Mutating an antibody against a TusA family sulfurtransferase

This site asks an antibody to cover hydrophobic side chains that lie among charges of both signs. It belongs to a TusA family sulfurtransferase from Thiomicrospira, and spans a helix mixing aliphatic and charged residues, the loop that follows, and the C-terminal tail. All structures and effects on binding described here come from computation, not experiment.

Target sequence: MFEVDLRGLVCPMPLIRLKKVLVEQRDVAEFKLLLSDRGALKDVPAFCHQAGLDAEVSKDEETLIIWVKRRQNTIEQDKI

Starting antibody Fv: VH: QVQLQQSRAELARPGASVKMSCKASGYNFTNDYMQWVKQRPGQALEWIGYINPYNGYSKNNQKFKDKATLTADKSSSTAYMQLSSLTSDDSAVYYCARGRGPFDYWGQGTTLTVSS VL: DIVLTQSPAILSVTPGDSVSLSCRASQSVNYDLHWYQQRSHESPRLLITYALLLDSGIPSRFSGNGSGTDFTLNINSVETEDFGMYFCQQEEGLPLTFGGGTKLEIK

Structure prediction before any mutation:
Amino acid sequence: MFEVDLRGLVCPMPLIRLKKVLVEQRDVAEFKLLLSDRGALKDVPAFCHQAGLDAEVSKDEETLIIWVKRRQNTIEQDKI
Amino acid sequence: QVQLQQSRAELARPGASVKMSCKASGYNFTNDYMQWVKQRPGQALEWIGYINPYNGYSKNNQKFKDKATLTADKSSSTAYMQLSSLTSDDSAVYYCARGRGPFDYWGQGTTLTVSS
Amino acid sequence: DIVLTQSPAILSVTPGDSVSLSCRASQSVNYDLHWYQQRSHESPRLLITYALLLDSGIPSRFSGNGSGTDFTLNINSVETEDFGMYFCQQEEGLPLTFGGGTKLEIK
């Protein structure tokens, strides 16, 4: 599990930073995103769907959280 | 410490095939795509395709679908590209590069010369 | 295919000058645009990811901006090791494509 603090960032930065972290942290299967921009609640799950990743939105007190998990490896999910 | 070591330069005749290799070290080979790129002298880069070493799935640029065959061997952490039916247009430097998004590490390149 | 058009083709400068290199896409690639440097007789080197983010270990004199179809790579105060070719690459669609490059050369 890898925690990514994206609080204080607004569109497009939360998504762009997520993309970079996913590329850099190749051995990590689960990511905990900490967010403050409500626009990310639309953008991140939409990206994850297209990229073959699982996204689960939650909230811990006042912090928005999205859990991002890699799906293991079907042909339809091997998108560049 | 990530390193992609490509096989040595190749000299081939028209109509032949060659198979070049890209040996990965310093990371888990199955956790990222291996990309292949062509560069003719003084020209831009052309994307050939990628291989997913985890499951062996590959995808080629349509331009190269009958030219290049991409494979990977997990046990040796090595990606391969075979080029078939060679012509002088295939003379180029070929790079392997790691990346599912941006290509963050590149091999040193393998020069192929197809003599007419 | 998504065509990336880079301009100028050649940019001649003196070390210490600041420059901007352009990359334009034939259709929107959102932020899925990367920049590479290739020095003479070397492999490409990743500089900028997702239009905006400096890759690890790249000097802060490099920066990127843009989105959609219009992208810029900036080099503030060019150093002698910066001369070479610069390519943009899109990841939005297959086939992946590269721009034709800008050669940065000493005046």

The prefixes H: and L: mark the binder's heavy and light chains, each numbered sequentially, and residues without a prefix belong to the target. Each step mutates the running best, initially the starting Fv.

Step 1 makes the mutations H:N31→L/L:T49→V, and predicted binding improves. In CDR-H1, asparagine's hydrogen bond to D27 gives way to leucine packing against R26 and D27. In the light framework, valine rests against K20, which threonine only grazed, although the backbone hydrogen bond from L:L54 to K20 is lost. Charged side chains have carbon stems, and covering them may explain the gain. Both mutations are carried forward.

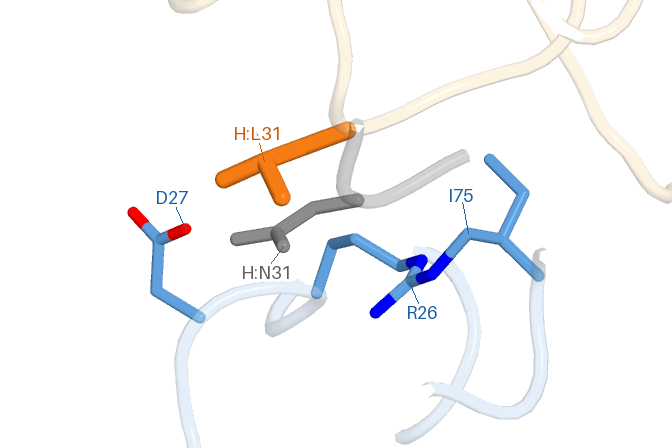
H:N31→L, with the old side chain in gray, the new one in orange, and target residues R26, D27 and I75 in blue. Only one of the repeated predictions is pictured each time, with dashes for its possible hydrogen bonds; the text counts only contacts that most of the models share.

Step 2 tests H:L31→F/L:Y31→R, and the computed verdict is strongly detrimental. The leucine lay against R26 and D27, and the CDR-L1 tyrosine covered P12 and I16. Arginine plausibly suits that nonpolar patch poorly, but the variant cannot be placed reliably, so its contacts are unknown.

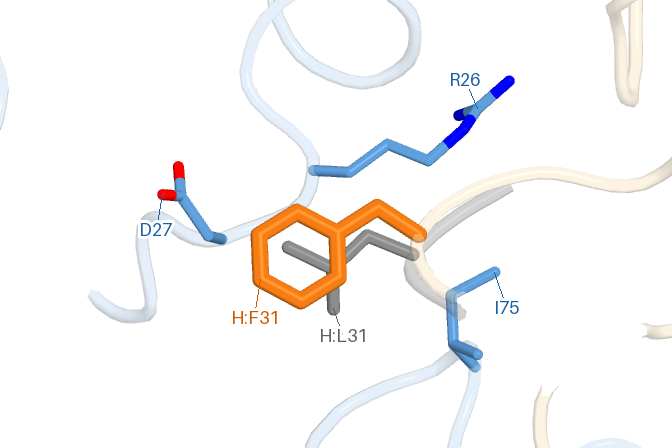
H:L31→F with target residues R26, D27 and I75.

In step 3, H:P102→L/L:L53→P greatly decreases predicted affinity. The new CDR-H3 leucine touches V23, as proline did. In CDR-L2, however, packing across I16, R17 and K20 is replaced by a backbone hydrogen bond to K20. Neighboring residues find new contacts while H:L31 loses its own, suggesting that the binder shifts on the target.

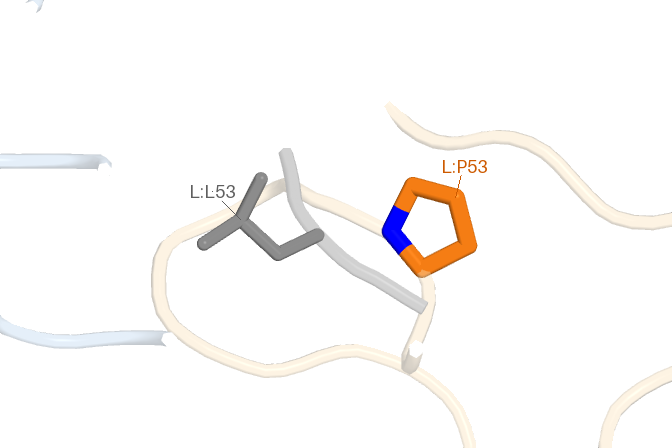
L:L53→P, with the previous binder superimposed on the new pose.

In step 4, the complex bearing L:Y31→F/L:V49→F is expected to be much looser than with the running best. Both phenylalanines keep their predecessors' partners, P12 and I16 for the first and K20 for the second. Yet L:Y50 loses I16, L:L53 loses R17 and H:L31 loses R26. A bulky framework ring may displace its neighbors, though the missing hydroxyl could also matter.

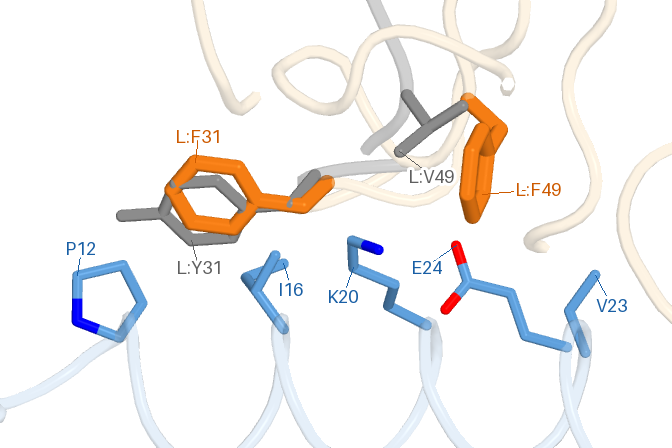
L:Y31→F/L:V49→F with target residues P12, I16, K20, V23 and E24.

Step 5, H:L31→D/H:R100→Q, is predicted to bind worse than the running best. Aspartate gives up leucine's packing and puts a negative charge near D27, where repulsion is likely. In CDR-H3, arginine brushed the tail between T74 and I80, whereas glutamine finds no lasting partner. The step 1 design remains the running best.

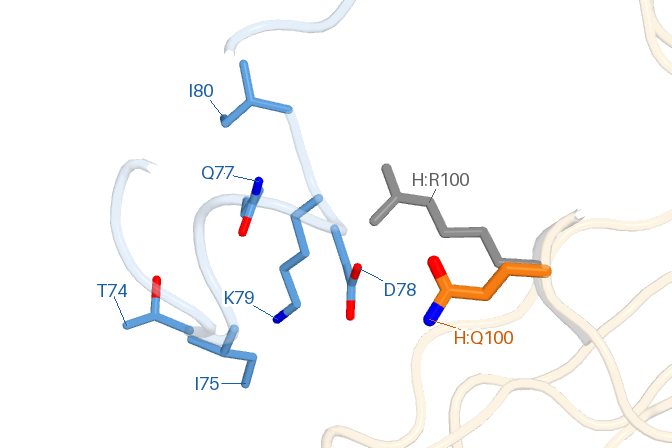
H:R100→Q with target tail residues including T74, I75, D78 and I80.

Step 6 introduces H:Y50→K/L:Y50→F, and modelled binding improves. In CDR-H2, tyrosine's contact with D78 is exchanged for lysine packing against I80. In CDR-L2, phenylalanine keeps I16, K19 and K20 and adds V23, a natural partner for a nonpolar ring. H:R100 also forms a salt bridge with D78, despite approaching the positive R70, and H:K59 reaches I80. Either mutation could account for the gain, and both are kept.

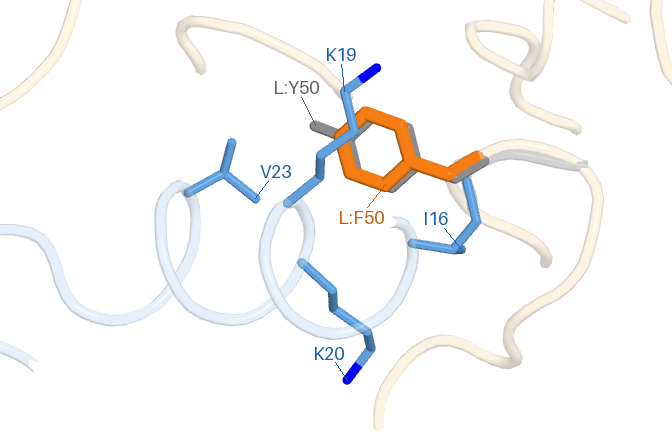
L:Y50→F with target residues I16, K19, K20 and V23.

For step 7, H:L31→V/L:Y31→Q, the prediction is strongly unfavorable. Valine preserves leucine's contact with R26, but glutamine holds only I16 where tyrosine also covered P12. Aromatic rings stack well on proline, so losing that pairing is a plausible cost.

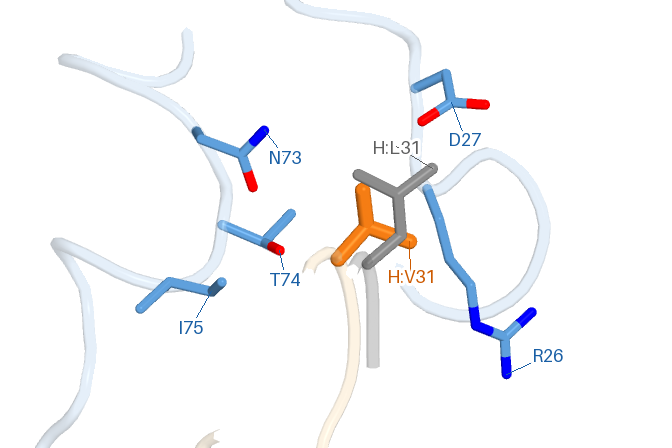
H:L31→V with target residues R26, D27, N73, T74 and I75.

Step 8 evaluates H:Y54→F/L:L52→G, which computes as highly detrimental. The CDR-H2 tyrosine leaned on E76 and the CDR-L2 leucine skimmed P12, M13 and I16. Neither replacement keeps a stable contact, and the salt bridge from H:R100 to D78 disappears. Glycine may also make its loop too flexible.

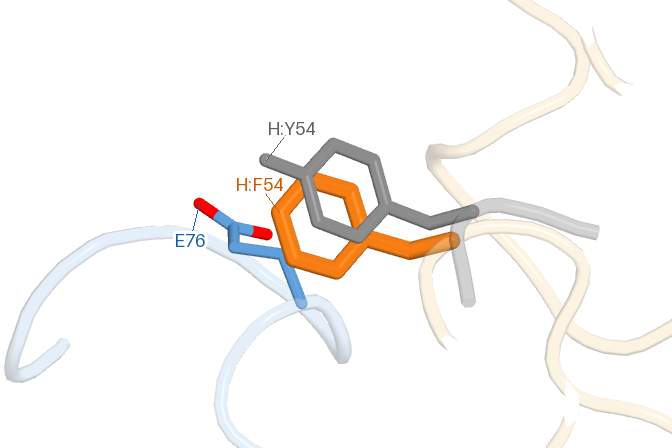
H:Y54→F with target residue E76.

In step 9, H:Y33→W/L:E91→Y increases the binder's predicted affinity. Tryptophan in CDR-H1 retains tyrosine's packing on I75 and hydrogen bond to D78. In CDR-L3, a glutamate with no consistent partner becomes a tyrosine lying against I80. H:K50 gains a hydrogen bond to the I80 backbone and H:R100 reaches V23. Better enclosure of the tail may outweigh the losses, which include the salt bridge from L:D32 to K19. This variant becomes the running best.

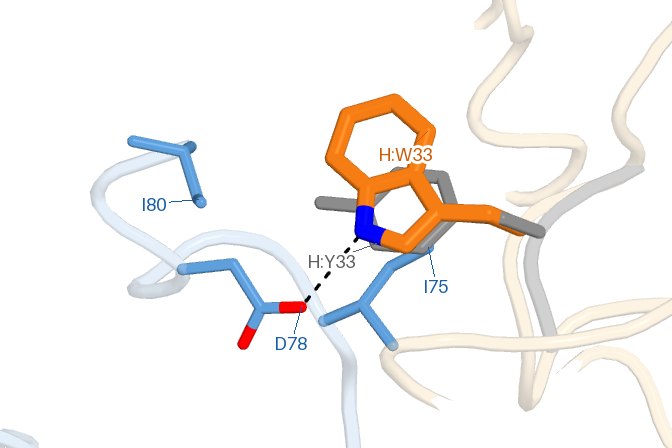
H:Y33→W with target residues I75, D78 and I80.

With H:L31→F/L:Y31→M in step 10, the modelled complex is far looser. Phenylalanine keeps R26 and D27 and adds N73, but methionine retains only I16 of tyrosine's partners, and H:R100 leaves V23. As with glutamine in step 7, uncovering P12 may contribute.

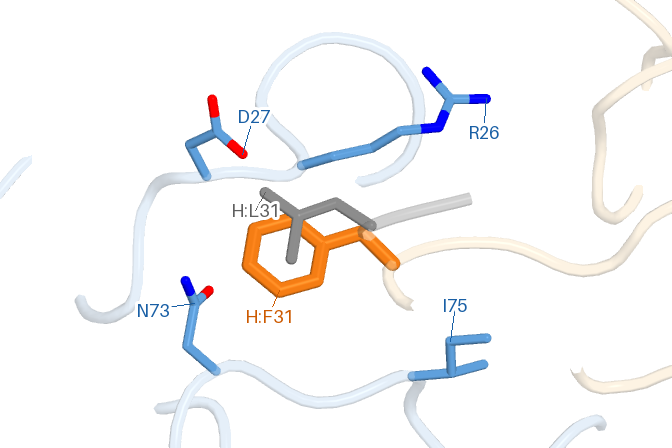
H:L31→F with target residues R26, D27, N73 and I75.

Relative to the running best, step 11's H:K50→W/H:Y54→N is expected to bind worse. Lysine bonded to the I80 backbone and tyrosine lay against T74 and E76, while neither new CDR-H2 residue engages the target consistently. H:W33 also lets go of I75 and D78. The salt bridge from L:D32 to K19 returns, apparently too little to repay these losses along the tail.

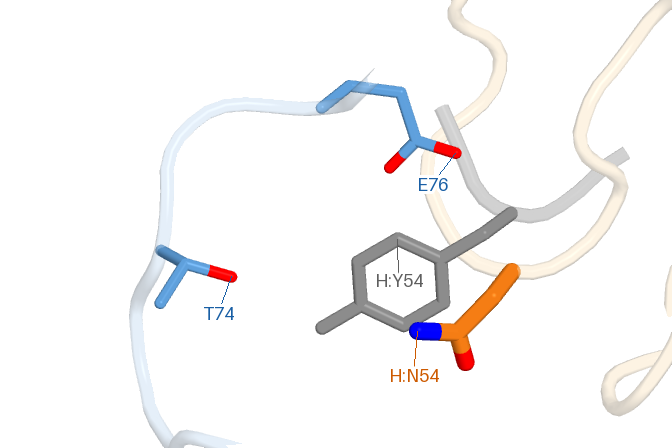
H:Y54→N with target residues T74 and E76.

In step 12, L:Y31→F/L:L53→F compromises predicted affinity. L:F31 still covers P12 and I16, and L:F53 adds M13 to leucine's I16, R17 and K20. The contacts do not explain the decline. This step shares the loss of the L:Y31 hydroxyl with step 4, but neither isolates it.

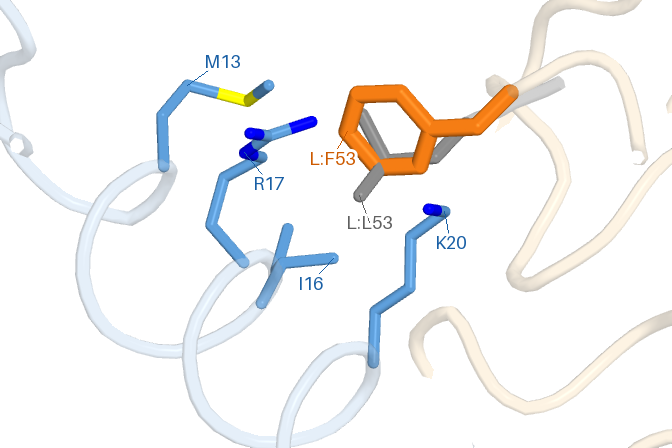
L:L53→F with target residues M13, I16, R17 and K20.

Step 13 makes H:D32→Y/L:F50→W, and computed binding is greatly weakened. The CDR-H1 aspartate formed a salt bridge with R26, which neutral tyrosine cannot do. Tryptophan may also be too large for phenylalanine's place against K19, K20 and V23. No dependable model of the complex is available to check either idea.

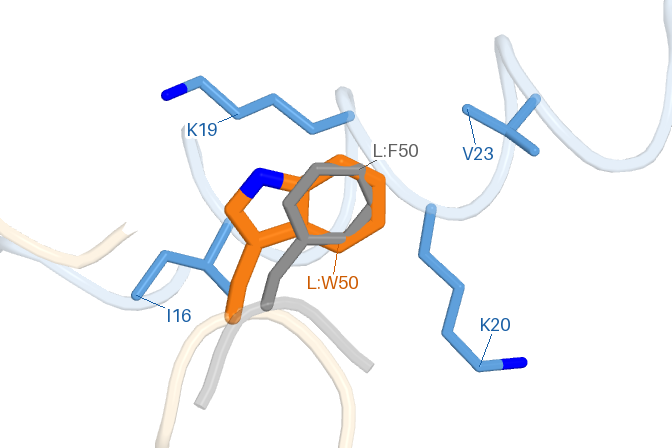
L:F50→W with target residues I16, K19, K20 and V23.

Step 14 tests H:R100→Q/L:F50→Y, and the predicted effect is strongly detrimental. Glutamine hydrogen-bonds to R26 and touches D78, but lacks arginine's salt bridge to D78 and its packing on V23 and I75. The restored tyrosine contacts I16 and K19, leaving K20 and V23. Any relief from removing a positive charge near R70 seems small beside these losses.

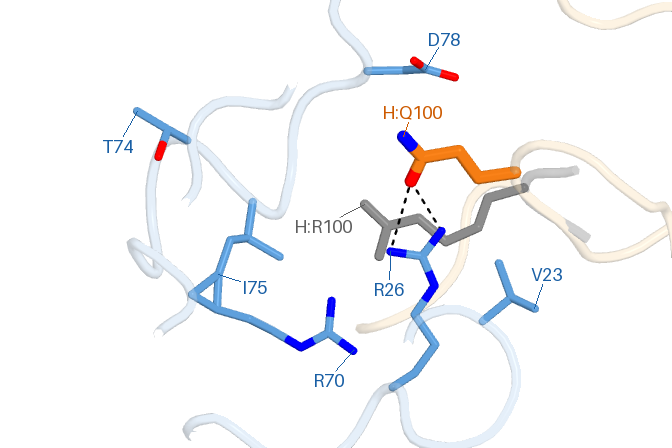
H:R100→Q with target residues V23, R26, R70, T74, I75 and D78.

In step 15, H:D32→K/L:L94→V sharply lowers expected affinity. Lysine reverses the charge that paired with R26, and valine shortens a CDR-L3 side chain that reached I80. Repulsion and lost packing are reasonable guesses, but how this variant would sit on the target is uncertain.

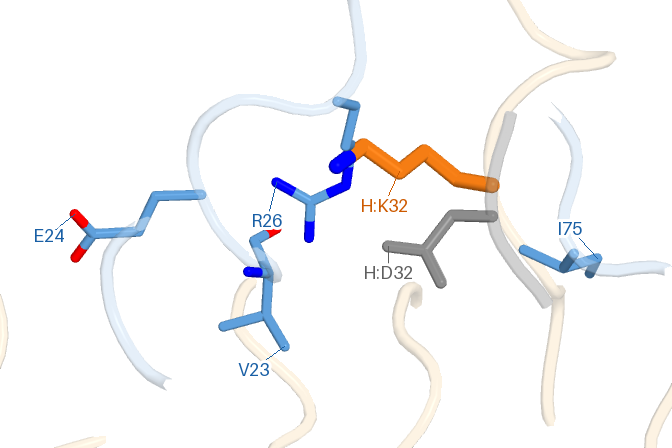
H:D32→K, superimposed on the earlier design's pose, with target residues V23, E24, R26 and I75.

The step 16 complex, bearing L:F50→H/L:G93→Y, is predicted to be much looser. Histidine puts a smaller, more polar ring where phenylalanine met K19, K20 and V23. Tyrosine adds bulk to CDR-L3 where glycine just brushed I80. Either could disturb the fit, and the modelling yields no trustworthy arrangement.

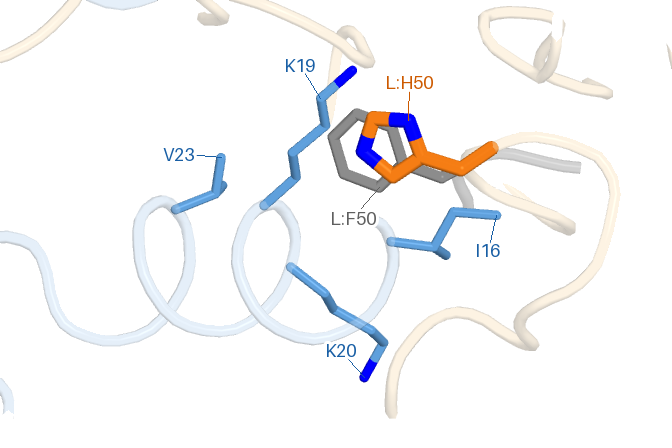
L:F50→H with target residues I16, K19, K20 and V23.

Step 17, L:V49→D/L:L94→F, is computed to bind far worse than the running best. Aspartate keeps valine's contact with K20 and adds a salt bridge, but also sits near the negative E24. Phenylalanine loses leucine's hold on I80, and the hydrogen bonds from H:W33 and H:K50 to the tail vanish. A new salt bridge has to be weighed against neighboring charges and losses elsewhere.

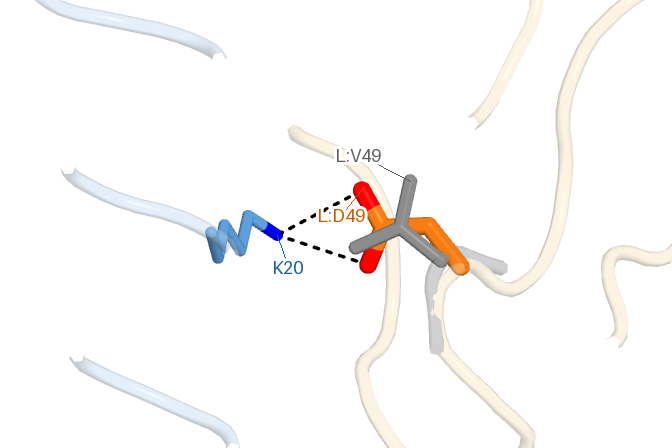
L:V49→D with target residue K20.

In step 18, H:R100→S/L:F50→I severely compromises modelled affinity. Serine has neither the length nor the charge with which arginine engaged V23, I75 and D78, and isoleucine replaces the flat ring on the helix with a branched chain. Both plausibly cost contact, though the variant's placement is too uncertain to tell.

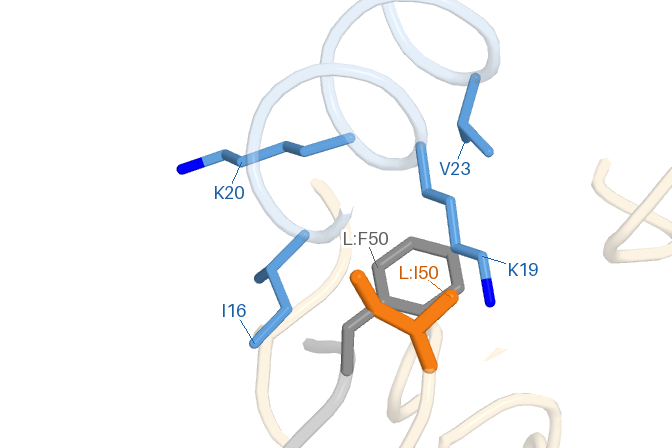
L:F50→I with target residues I16, K19, K20 and V23.

The best design overall is that of step 9, carrying H:N31→L/H:Y33→W/H:Y50→K/L:T49→V/L:Y50→F/L:E91→Y. It is predicted to bind far better than the starting Fv, and its interface is modelled with confidence.

Final sequence: VH: QVQLQQSRAELARPGASVKMSCKASGYNFTLDWMQWVKQRPGQALEWIGKINPYNGYSKNNQKFKDKATLTADKSSSTAYMQLSSLTSDDSAVYYCARGRGPFDYWGQGTTLTVSS VL: DIVLTQSPAILSVTPGDSVSLSCRASQSVNYDLHWYQQRSHESPRLLIVFALLLDSGIPSRFSGNGSGTDFTLNINSVETEDFGMYFCQQYEGLPLTFGGGTKLEIK

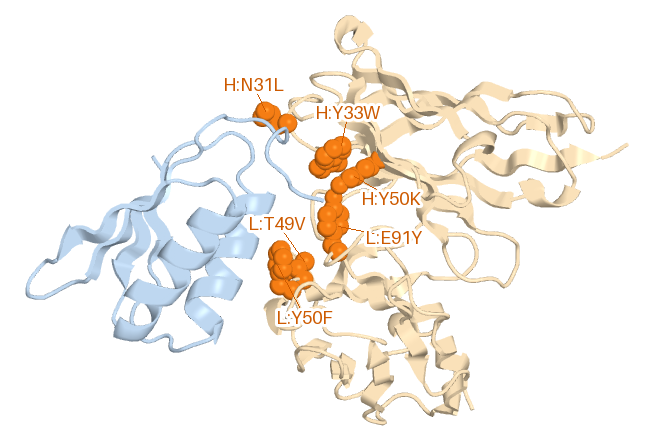
The whole final complex, with the target in pale blue, the binder in pale orange, and side chains that differ from the start as orange spheres.

Because the mutations come in pairs, each position's preference is an inference. Along the target's helix, the predictions favor uncharged side chains of well-matched size: L:Y31 over P12 and I16, a compact L:V49 against K20, the nonpolar ring of L:F50 across K19, K20 and V23, and L:L53 over I16, R17 and K20. At the following loop, they favor the acidic H:D32 and H:D104 paired with R26, with the aliphatic H:L31 alongside.

On the tail, they favor packing combined with polar bonds. H:W33 and the long, positive H:R100 engage both I75 and D78, H:Y54 covers T74 and E76, and H:K50 bonds to the backbone of I80 while L:Y91 and L:L94 pack against that residue.

The predictions argue against replacing L:Y31, L:F50, H:D32 or H:R100, placing acids beside D27 or E24, and putting proline or glycine at the CDR-L2 positions tried. They also discourage bulk that adds a local contact while the binder loses its hold elsewhere on the helix, loop or tail.